# Side-chain changes at a nanobody interface with LevR

The nanobody covers a surface of helices and adjoining loops on LevR, a transcriptional regulatory protein from Eubacteriales, where hydrophobic side chains lie beside arginines and glutamates. All structures and binding changes described here are computed, not measured.

Target sequence: MYRIFSKVAGHDQIKLINDSIVKNFSLTRVIDSLTILDSNKIIERIEDGINEFENNQKRKIPNDKKIALYVHLSCMVERLVRQAEIEEYTDLNLLIEEHQSEIKLIKNSFSVIEKSYSVQIPIAEIGYIYNIIYGPIQ

Starting nanobody sequence: DVQLQASGGGSVQAGGSLRLSCVASQNVFFFPQMGWYRQVPGSQRERVALISSLGTDYAGSVEGRFTISRDNAKNSIYLQMNNLKPEDSAVYYCRALLYRDYWGQGTQVTVSS

A model of the two together, with the target as the first chain:
């Protein structure tokens, strides 16, 4: 039940993102290769959201997962600004039913991004953020 | 700019197999969603299979026969199509979502009885 999202993906995605950052020598260079947003501004806004999440959870997100969050959320923000929304998937309702408090915390923590870019983060996007934060470290 | 190149289509007898490939110009692990869609002339494009960090999803008509997979080292996704039926004949398109939708040019699959 806790791992309903990990059948095909999950554990190696974080490693692959970190390896790409090592290869490219900086987080900023990776984000610039994937989006047209100002990478310094988006990194700062994501950092604000991560700090809000950690403060409310009294828990640090591991550095590997933070790097994955910076990359994922940068692409997500550009998608939302472009109105290129993610397609809904079969397990979305199960996520909502089983992890309401975590979903609410994620949405509230990253509200600084919603305000800064005048976007709304759809619940389908929160499922991917949930998987990065709460998925297996392996 | 992201480019997708789909390949692996062809003609096959019913009951046969084909494997479609889609090569991306960027690492595929950055895309929250990738998938395969198909279209018969005169009809709307339909989703066949979806792959993401959250798993895979299949159209009911292909479940159990088709398998989507991802190879990050080759920047590719695949569609293994087994037990093909004439109604599987279509142009197959790969799709990747990054900051917008990207579509490949398509590859023709023709299944004869």
């Amino acid at each position: 039940m806790y791992r309903i999202f990990s059948k095909v993906a999950g554990h190696d995605q974080i490693k692959l993102i970190n390896d790409s950052i090592v290869k490219n020598f900086s987080l900023t260079r990776v984000i610039d290769s994937l989006t047209i947003l100002d990478s310094n501004k988006i990194i700062e806004r994501i950092e604000d959201g991560i700090n809000e999440f950690e403060n409310n959870q009294k828990r640090k997100i591991p550095n590997d997962k933070k790097i994955a969050l910076y990359v994922h959320l940068s692409c997500m923000v550009e998608r939302l600004v472009r109105q290129a929304e993610i397609e809904e998937y079969t397990d979305l309702n199960l996520l909502i039913e089983e992890h309401q408090s975590e979903i609410k915390l994620i949405k509230n923590s990253f509200s600084v991004i919603e305000k800064s870019y005048s976007v709304q983060i759809p619940i389908a996007e929160i499922g991917y953020i949930y998987n990065i934060i709460y998925g297996p470290i392996q | 700019d992201v480019q997708l190149q789909a390949s692996g289509g062809g003609s096959v007898q019913a009951g046969g197999s084909l494997r479609l490939s889609c090569v991306a110009s960027q690492n595929v692990f950055f895309f929250p969603q990738m998938g395969w869609y198909r279209q018969v002339p005169g009809s709307q494009r339909e989703r066949v299979a979806l792959i993401s960090s959250l798993g895979t999803d299949y159209a009911g008509s292909v479940e159990g026969r088709f398998t989507i997979s991802r190879d990050n080292a080759k920047n590719s996704i695949y569609l293994q199509m087994n037990n093909l039926k004439p109604e599987d004949s279509a142009v197959y398109y790969c799709r990747a979502l990054l900051y917008r939708d990207y579509w490949g040019q398509g590859t023709q699959v023709t299944v004869s009885s």

Numbering is sequential along each chain and follows no antibody scheme. Initially, binder loop CDR1 contacts target Val71, His72 and Glu87, CDR2 covers target Tyr89 and Tyr128, and CDR3 lies along the target helix bearing Cys75 and Arg79.

## The tyrosine patch and the Cys75 helix

On this prediction, Leu54Val + Thr56His would leave binding about the same. Binder Val54 keeps the leucine's contacts with target Tyr89, Tyr128 and Asn131 but not Gly127, while position 56 makes no lasting contact in either form. The nanobody shifts, its Gln33 releasing target Ile86 and Glu87 as its Arg47 gains a salt bridge to target Glu88, perhaps in compensation. The starting design remains the reference, the best design so far.

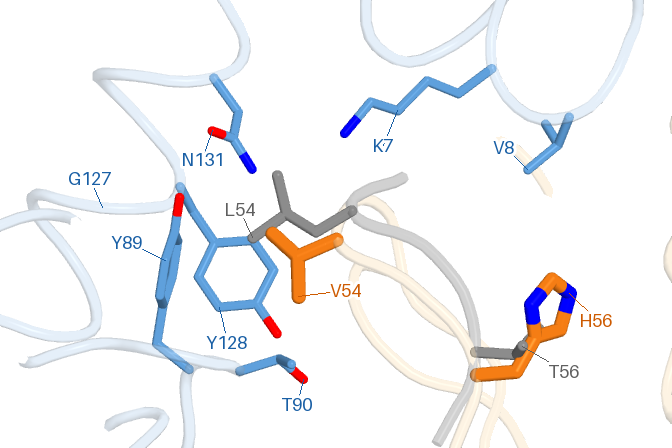
Leu54Val + Thr56His near target Tyr89, Tyr128 and Asn131, with old side chains in gray, new ones in orange and target residues in blue. The close-ups each come from a single predicted structure, whose polar contacts are dashed; the description keeps to bonds found in a majority of the models.

Owing to Phe30Leu + Ser53Thr + Leu97Tyr, the modelled complex weakens. In the reference, binder Phe30 rests against target Leu34 and Val71, binder Leu97 meets target Arg79 and Ile86, and binder Ser53 only grazes the surface. The mutant cannot be placed reliably, so lost packing at position 30 and crowding at 97 are only possibilities.

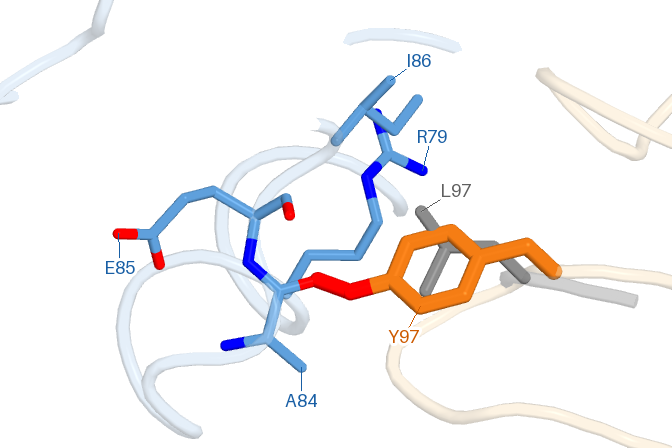
Leu97Tyr beside target Arg79, Ala84, Glu85 and Ile86.

What Leu98Phe + Tyr99Gln does to predicted binding, relative to the reference, is improve it. Binder Phe98 retains the contact with target Cys75 and the backbone hydrogen bond to Arg79, and also reaches Leu34. Binder Gln99 gives up the tyrosine's contact with target Arg82 but adds Cys75 and hydrogen bonds to the backbones of Leu34 and Arg79. Together, the broader ring and new bonds appear to outweigh a new, potentially repulsive approach of binder Arg100 to target Arg82. Both changes are carried forward.

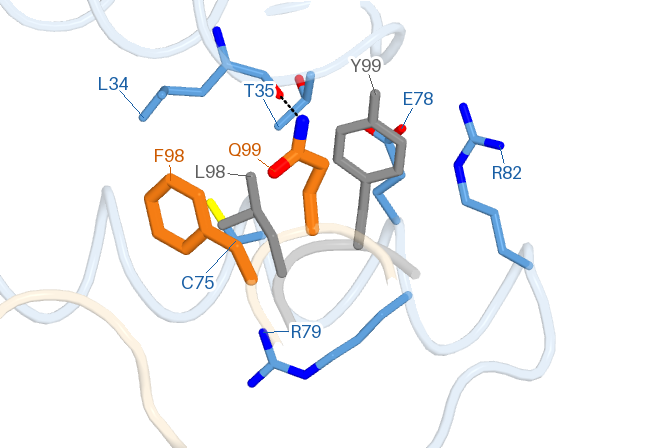
Leu98Phe + Tyr99Gln with target Leu34, Cys75, Glu78, Arg79 and Arg82.

The binder next receives Phe29Leu + Leu50Tyr + Asp101Glu, and the computed outcome for binding is a decline. Binder position 29 loses target Gln138, and position 101 loses a faint contact with target Ala84. Whereas binder Leu50 lies against target Glu87, the tyrosine merely brushes Glu88, Tyr89 and Thr90. Binder Gln33 also leaves target Ile86 and Glu87, and the lack of replacement contacts probably explains the decline.

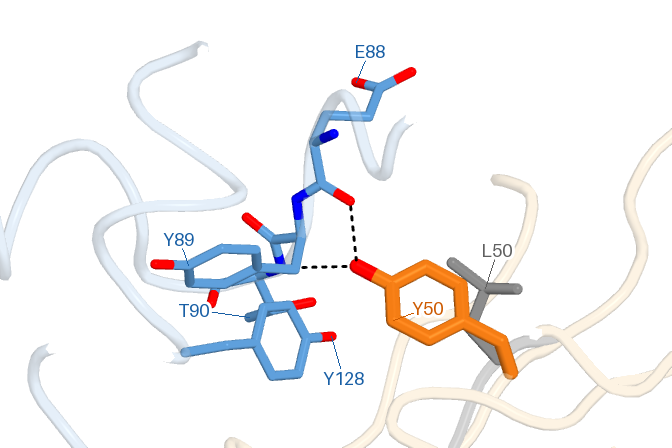
Leu50Tyr near target Glu88, Tyr89 and Thr90, with the old binder superposed on the new pose.

The expected effect of Leu54Ile + Leu97His + Phe98Met on affinity is strongly detrimental. The original residues pack against the target's tyrosine patch, Arg79 and Ile86, and Leu34 and Cys75, respectively. Reshaping all these contacts together may be too disruptive, but the mutant has no dependable bound structure to show which matters most.

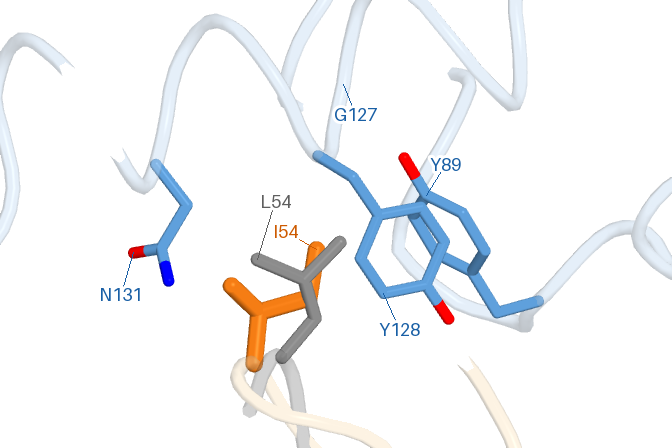
Leu54Ile overlaid on the reference pose, near target Tyr89, Tyr128 and Asn131.

## The periphery and the acidic loop

As a variant of the reference, Phe31Met + Thr56His is predicted to be a stronger binder. Neither position touches the target consistently before or after, so the contacts do not explain the gain. This mutant becomes the reference.

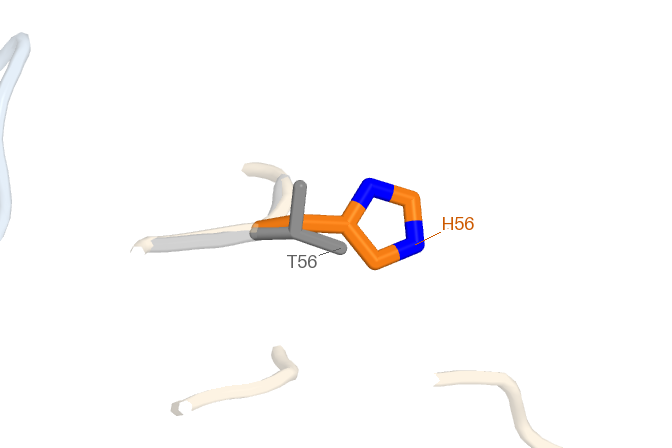
Thr56His, with no target residue near enough to be drawn.

According to the prediction, Gln33Arg + Leu54Phe + Arg100Tyr would make binding much weaker. Binder Gln33 hydrogen-bonds to target Tyr128 and the Glu87 backbone, a geometry that the longer arginine may not reproduce, and phenylalanine may be too bulky for the tyrosine patch. Replacing binder Arg100 removes a like charge near target Arg82, yet no reliable binding mode emerges.

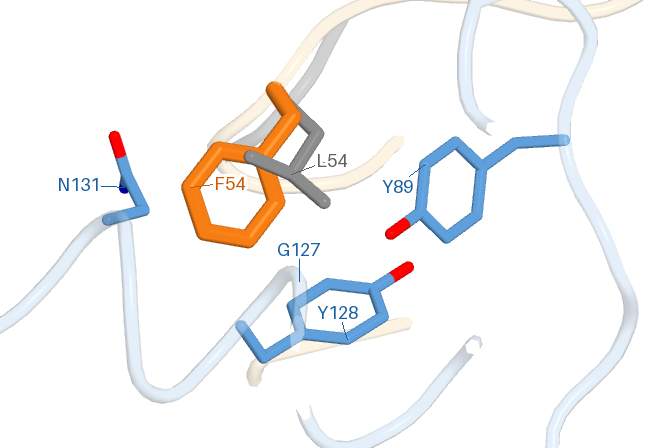
Leu54Phe superposed on the reference pose, with target Tyr89, Tyr128 and Asn131.

With Arg95Tyr + Leu97Met, the modelled complex weakens greatly. Binder Arg95 forms a salt bridge with target Glu87 and a hydrogen bond to the Glu85 backbone, while binder Leu97 sits against target Arg79 and Ile86. Losing a positive charge beside this acidic loop is a plausible cause, although the mutant's placement is uncertain and methionine may contribute.

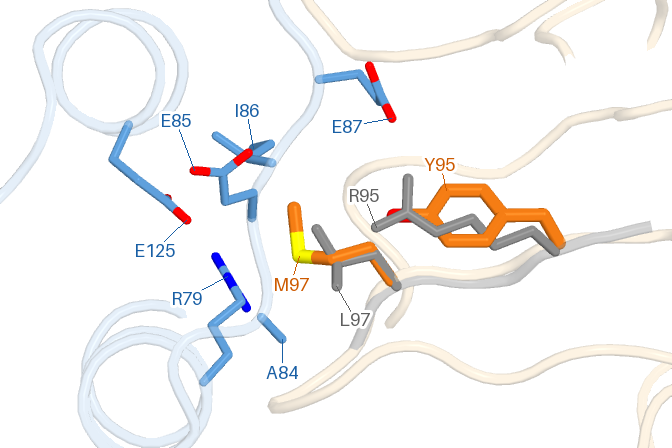
Arg95Tyr + Leu97Met laid over the reference pose, near target Arg79, Glu85, Ile86 and Glu87.

What Pro32Tyr + Gln33Glu + Phe98Leu does to computed binding is reduce it sharply. Binder Pro32 nestles against target His72 and Tyr128, where tyrosine may not fit. Binder Glu33 would bring negative charge toward target Glu87 and lack the amide's hydrogen-bond donor, and binder Leu98 lacks the ring that reaches target Leu34. These remain inferences, since no convincing complex is obtained.

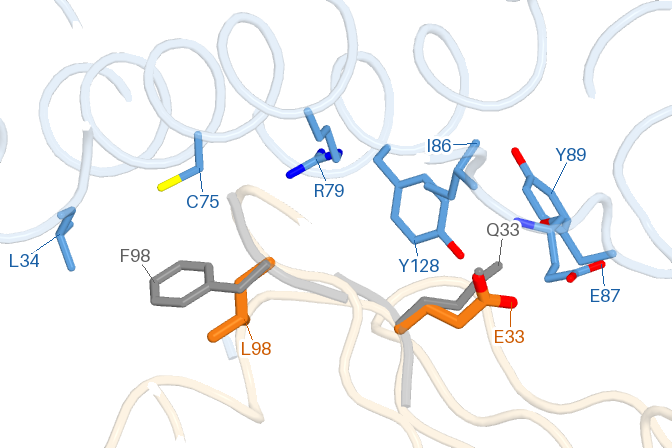
Gln33Glu + Phe98Leu overlaid on the reference pose, with target Leu34, Cys75, Glu87 and Tyr128.

The changes Phe30Tyr + Ser52Arg + Arg95Leu are made to the binder, and the predicted outcome is a steep decline in binding. The mutant's position is unresolved, but the old contacts suggest several costs. Position 30 adds a hydroxyl near hydrophobic target Val71, a long arginine replaces the serine bonded to target Tyr128, and leucine cannot keep the salt bridge to target Glu87.

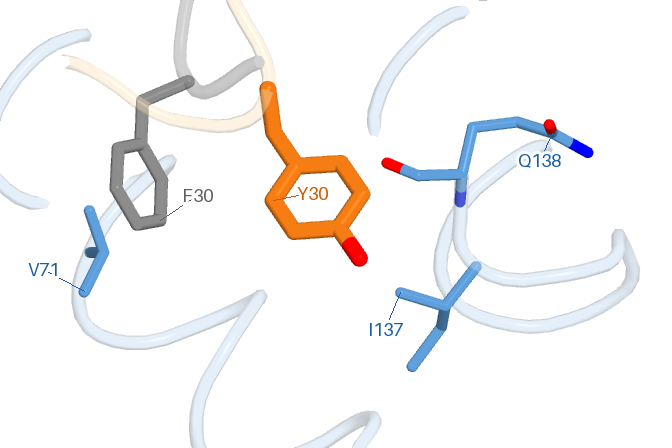
Phe30Tyr superposed on the reference pose, beside target Val71, Ile137 and Gln138.

The modelled effect of Pro32Phe + Leu50Lys on affinity is severely detrimental. A large ring again replaces the compact proline against target His72 and Tyr128. Lysine might seem suited to target Glu87, which binder Leu50 contacts, but partly burying a charge can be costly. Without a trustworthy structure or either change alone, the two cannot be separated.

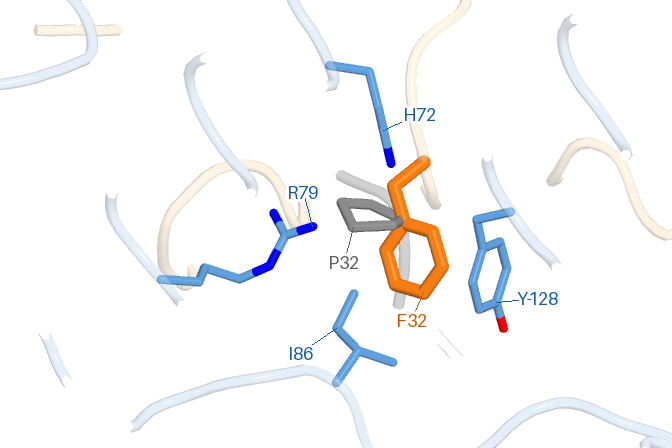
Pro32Phe among target His72, Arg79, Ile86 and Tyr128.

## The surfaces beneath CDR2 and CDR3

Compared with the reference, Gln33Glu + Leu97Asp + Gln99Tyr is expected to be a far weaker binder. Positions 33 and 97 contact target Glu87 and Ile86, respectively, so the acidic loop may repel the new carboxylates. Restoring tyrosine at 99 probably also forfeits the glutamine's hydrogen bond to the target Leu34 backbone. The mutant's own contacts cannot be assigned with confidence.

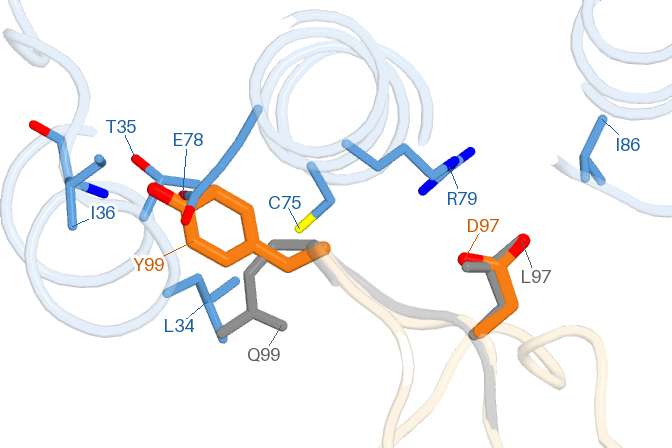
Leu97Asp + Gln99Tyr laid over the reference pose, with target Leu34, Glu78, Arg79 and Ile86.

On this prediction, Ser53Asn + Leu54Gly + Gln99Tyr would make binding much weaker. Lacking a side chain, binder Gly54 loses target Tyr89 and Tyr128 and only skims the surface around Asn131. Binder position 53 trades a hydrogen bond to target Asn131 for contact with Ala68. Binder Tyr99 still meets target Cys75 and Glu78 but loses the bonds to the Leu34 and Arg79 backbones. The nanobody also shifts, and its Gln33 and Arg47 release target Glu87. Loosening both loops together is the likely cause.

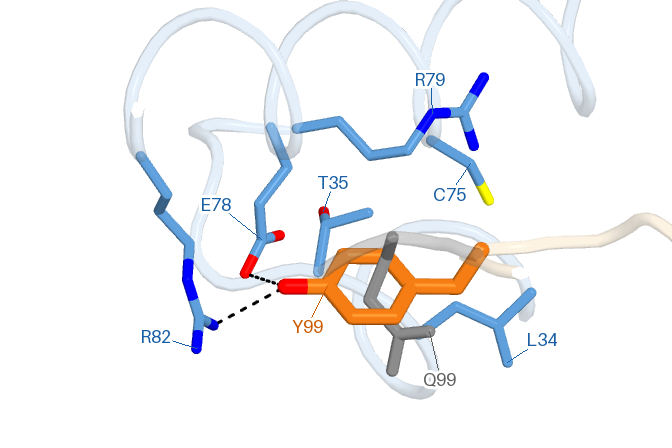
Gln99Tyr beside target Leu34, Cys75, Glu78 and Arg79.

Owing to Ser53Asn + Leu54Val + Leu97Asn, the computed complex strengthens. Binder Val54, unlike glycine, preserves the packing against target Tyr89, Tyr128 and Asn131. Binder Asn53 grazes target Asn131 without the serine's hydrogen bond, and binder Asn97 keeps target Ile86 but not Arg79. The nanobody again shifts, its Gln33 and Arg47 leaving target Glu87. Here, however, binder Gln33 hydrogen-bonds to target Glu88, binder Leu50 settles against the same glutamate, and binder Pro32 reaches target Ile86. The gain may come from this reseating, and all three changes are kept.

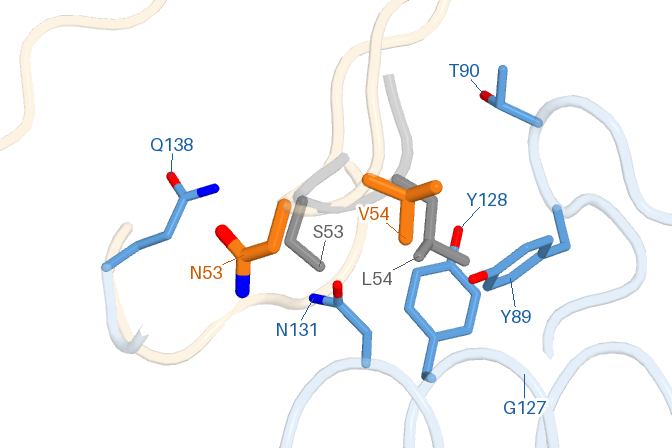
Ser53Asn + Leu54Val with target Tyr89, Tyr128 and Asn131.

What Leu50Glu + Phe98Tyr + Arg100Ser does to predicted binding is reduce it greatly. Binder Leu50 now lies against target Glu88, which would probably repel a glutamate, and binder Tyr98 would add a hydroxyl near nonpolar target Leu34 and Cys75. Binder Ser100 removes the like charge beside target Arg82, but presumably the packing there too. No well-defined complex is available to check these explanations, and the reference stands.

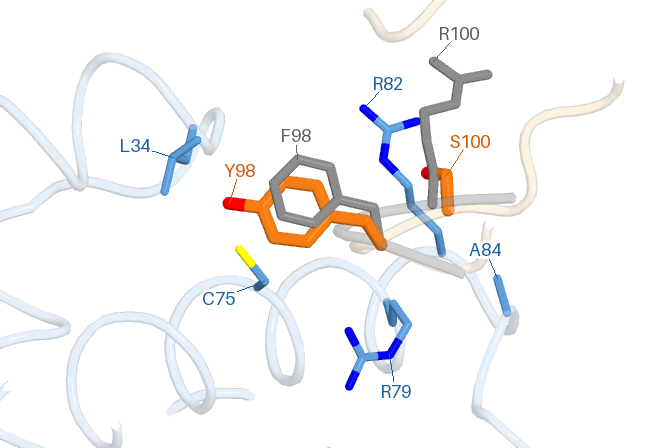
Phe98Tyr + Arg100Ser overlaid on the reference pose, near target Leu34, Cys75, Arg79 and Arg82.

## The whole interface

The best design carries Phe31Met + Ser53Asn + Leu54Val + Thr56His + Leu97Asn + Leu98Phe + Tyr99Gln. Its interface is modelled with confidence, and it is predicted to bind far better than the starting nanobody.

Final sequence: DVQLQASGGGSVQAGGSLRLSCVASQNVFFMPQMGWYRQVPGSQRERVALISNVGHDYAGSVEGRFTISRDNAKNSIYLQMNNLKPEDSAVYYCRANFQRDYWGQGTQVTVSS

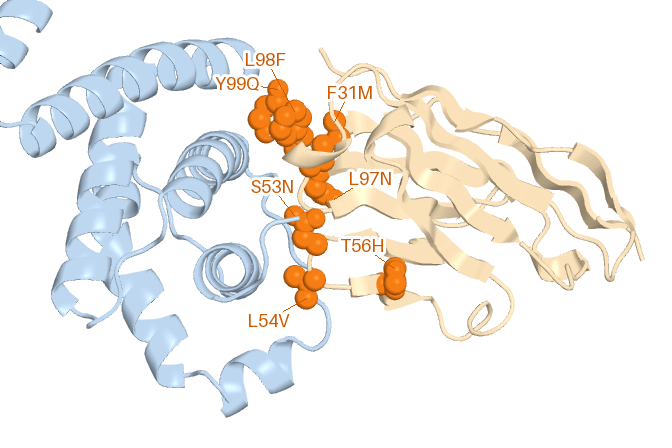
The final complex, with the target in pale blue, the binder in pale orange and side chains that differ from the start as orange spheres.

Every mutant combines changes, so preferences at single positions are inferred. Around target Leu34, Cys75 and Arg79, the predictions favor binder Phe98 with Gln99, a nonpolar ring beside an amide that bonds to target backbone. At the tyrosine patch they favor a small serine at binder position 52 and valine or leucine at 54. Binder Phe29 and Phe30 cover target Gln138 and Val71, and compact binder Pro32 fits against target His72. The acidic loop is best met by the binder's neutral Gln33, hydrophobic Leu50, positive Arg47 and Arg95, and asparagine or leucine at 97.

The predictions disfavor combinations that put acids at binder positions 33, 50 or 97, place rings at 32, remove Arg95, or strip the side chain from 54. They tolerate the loss of target Glu87 contacts when new ones to Glu88 take their place.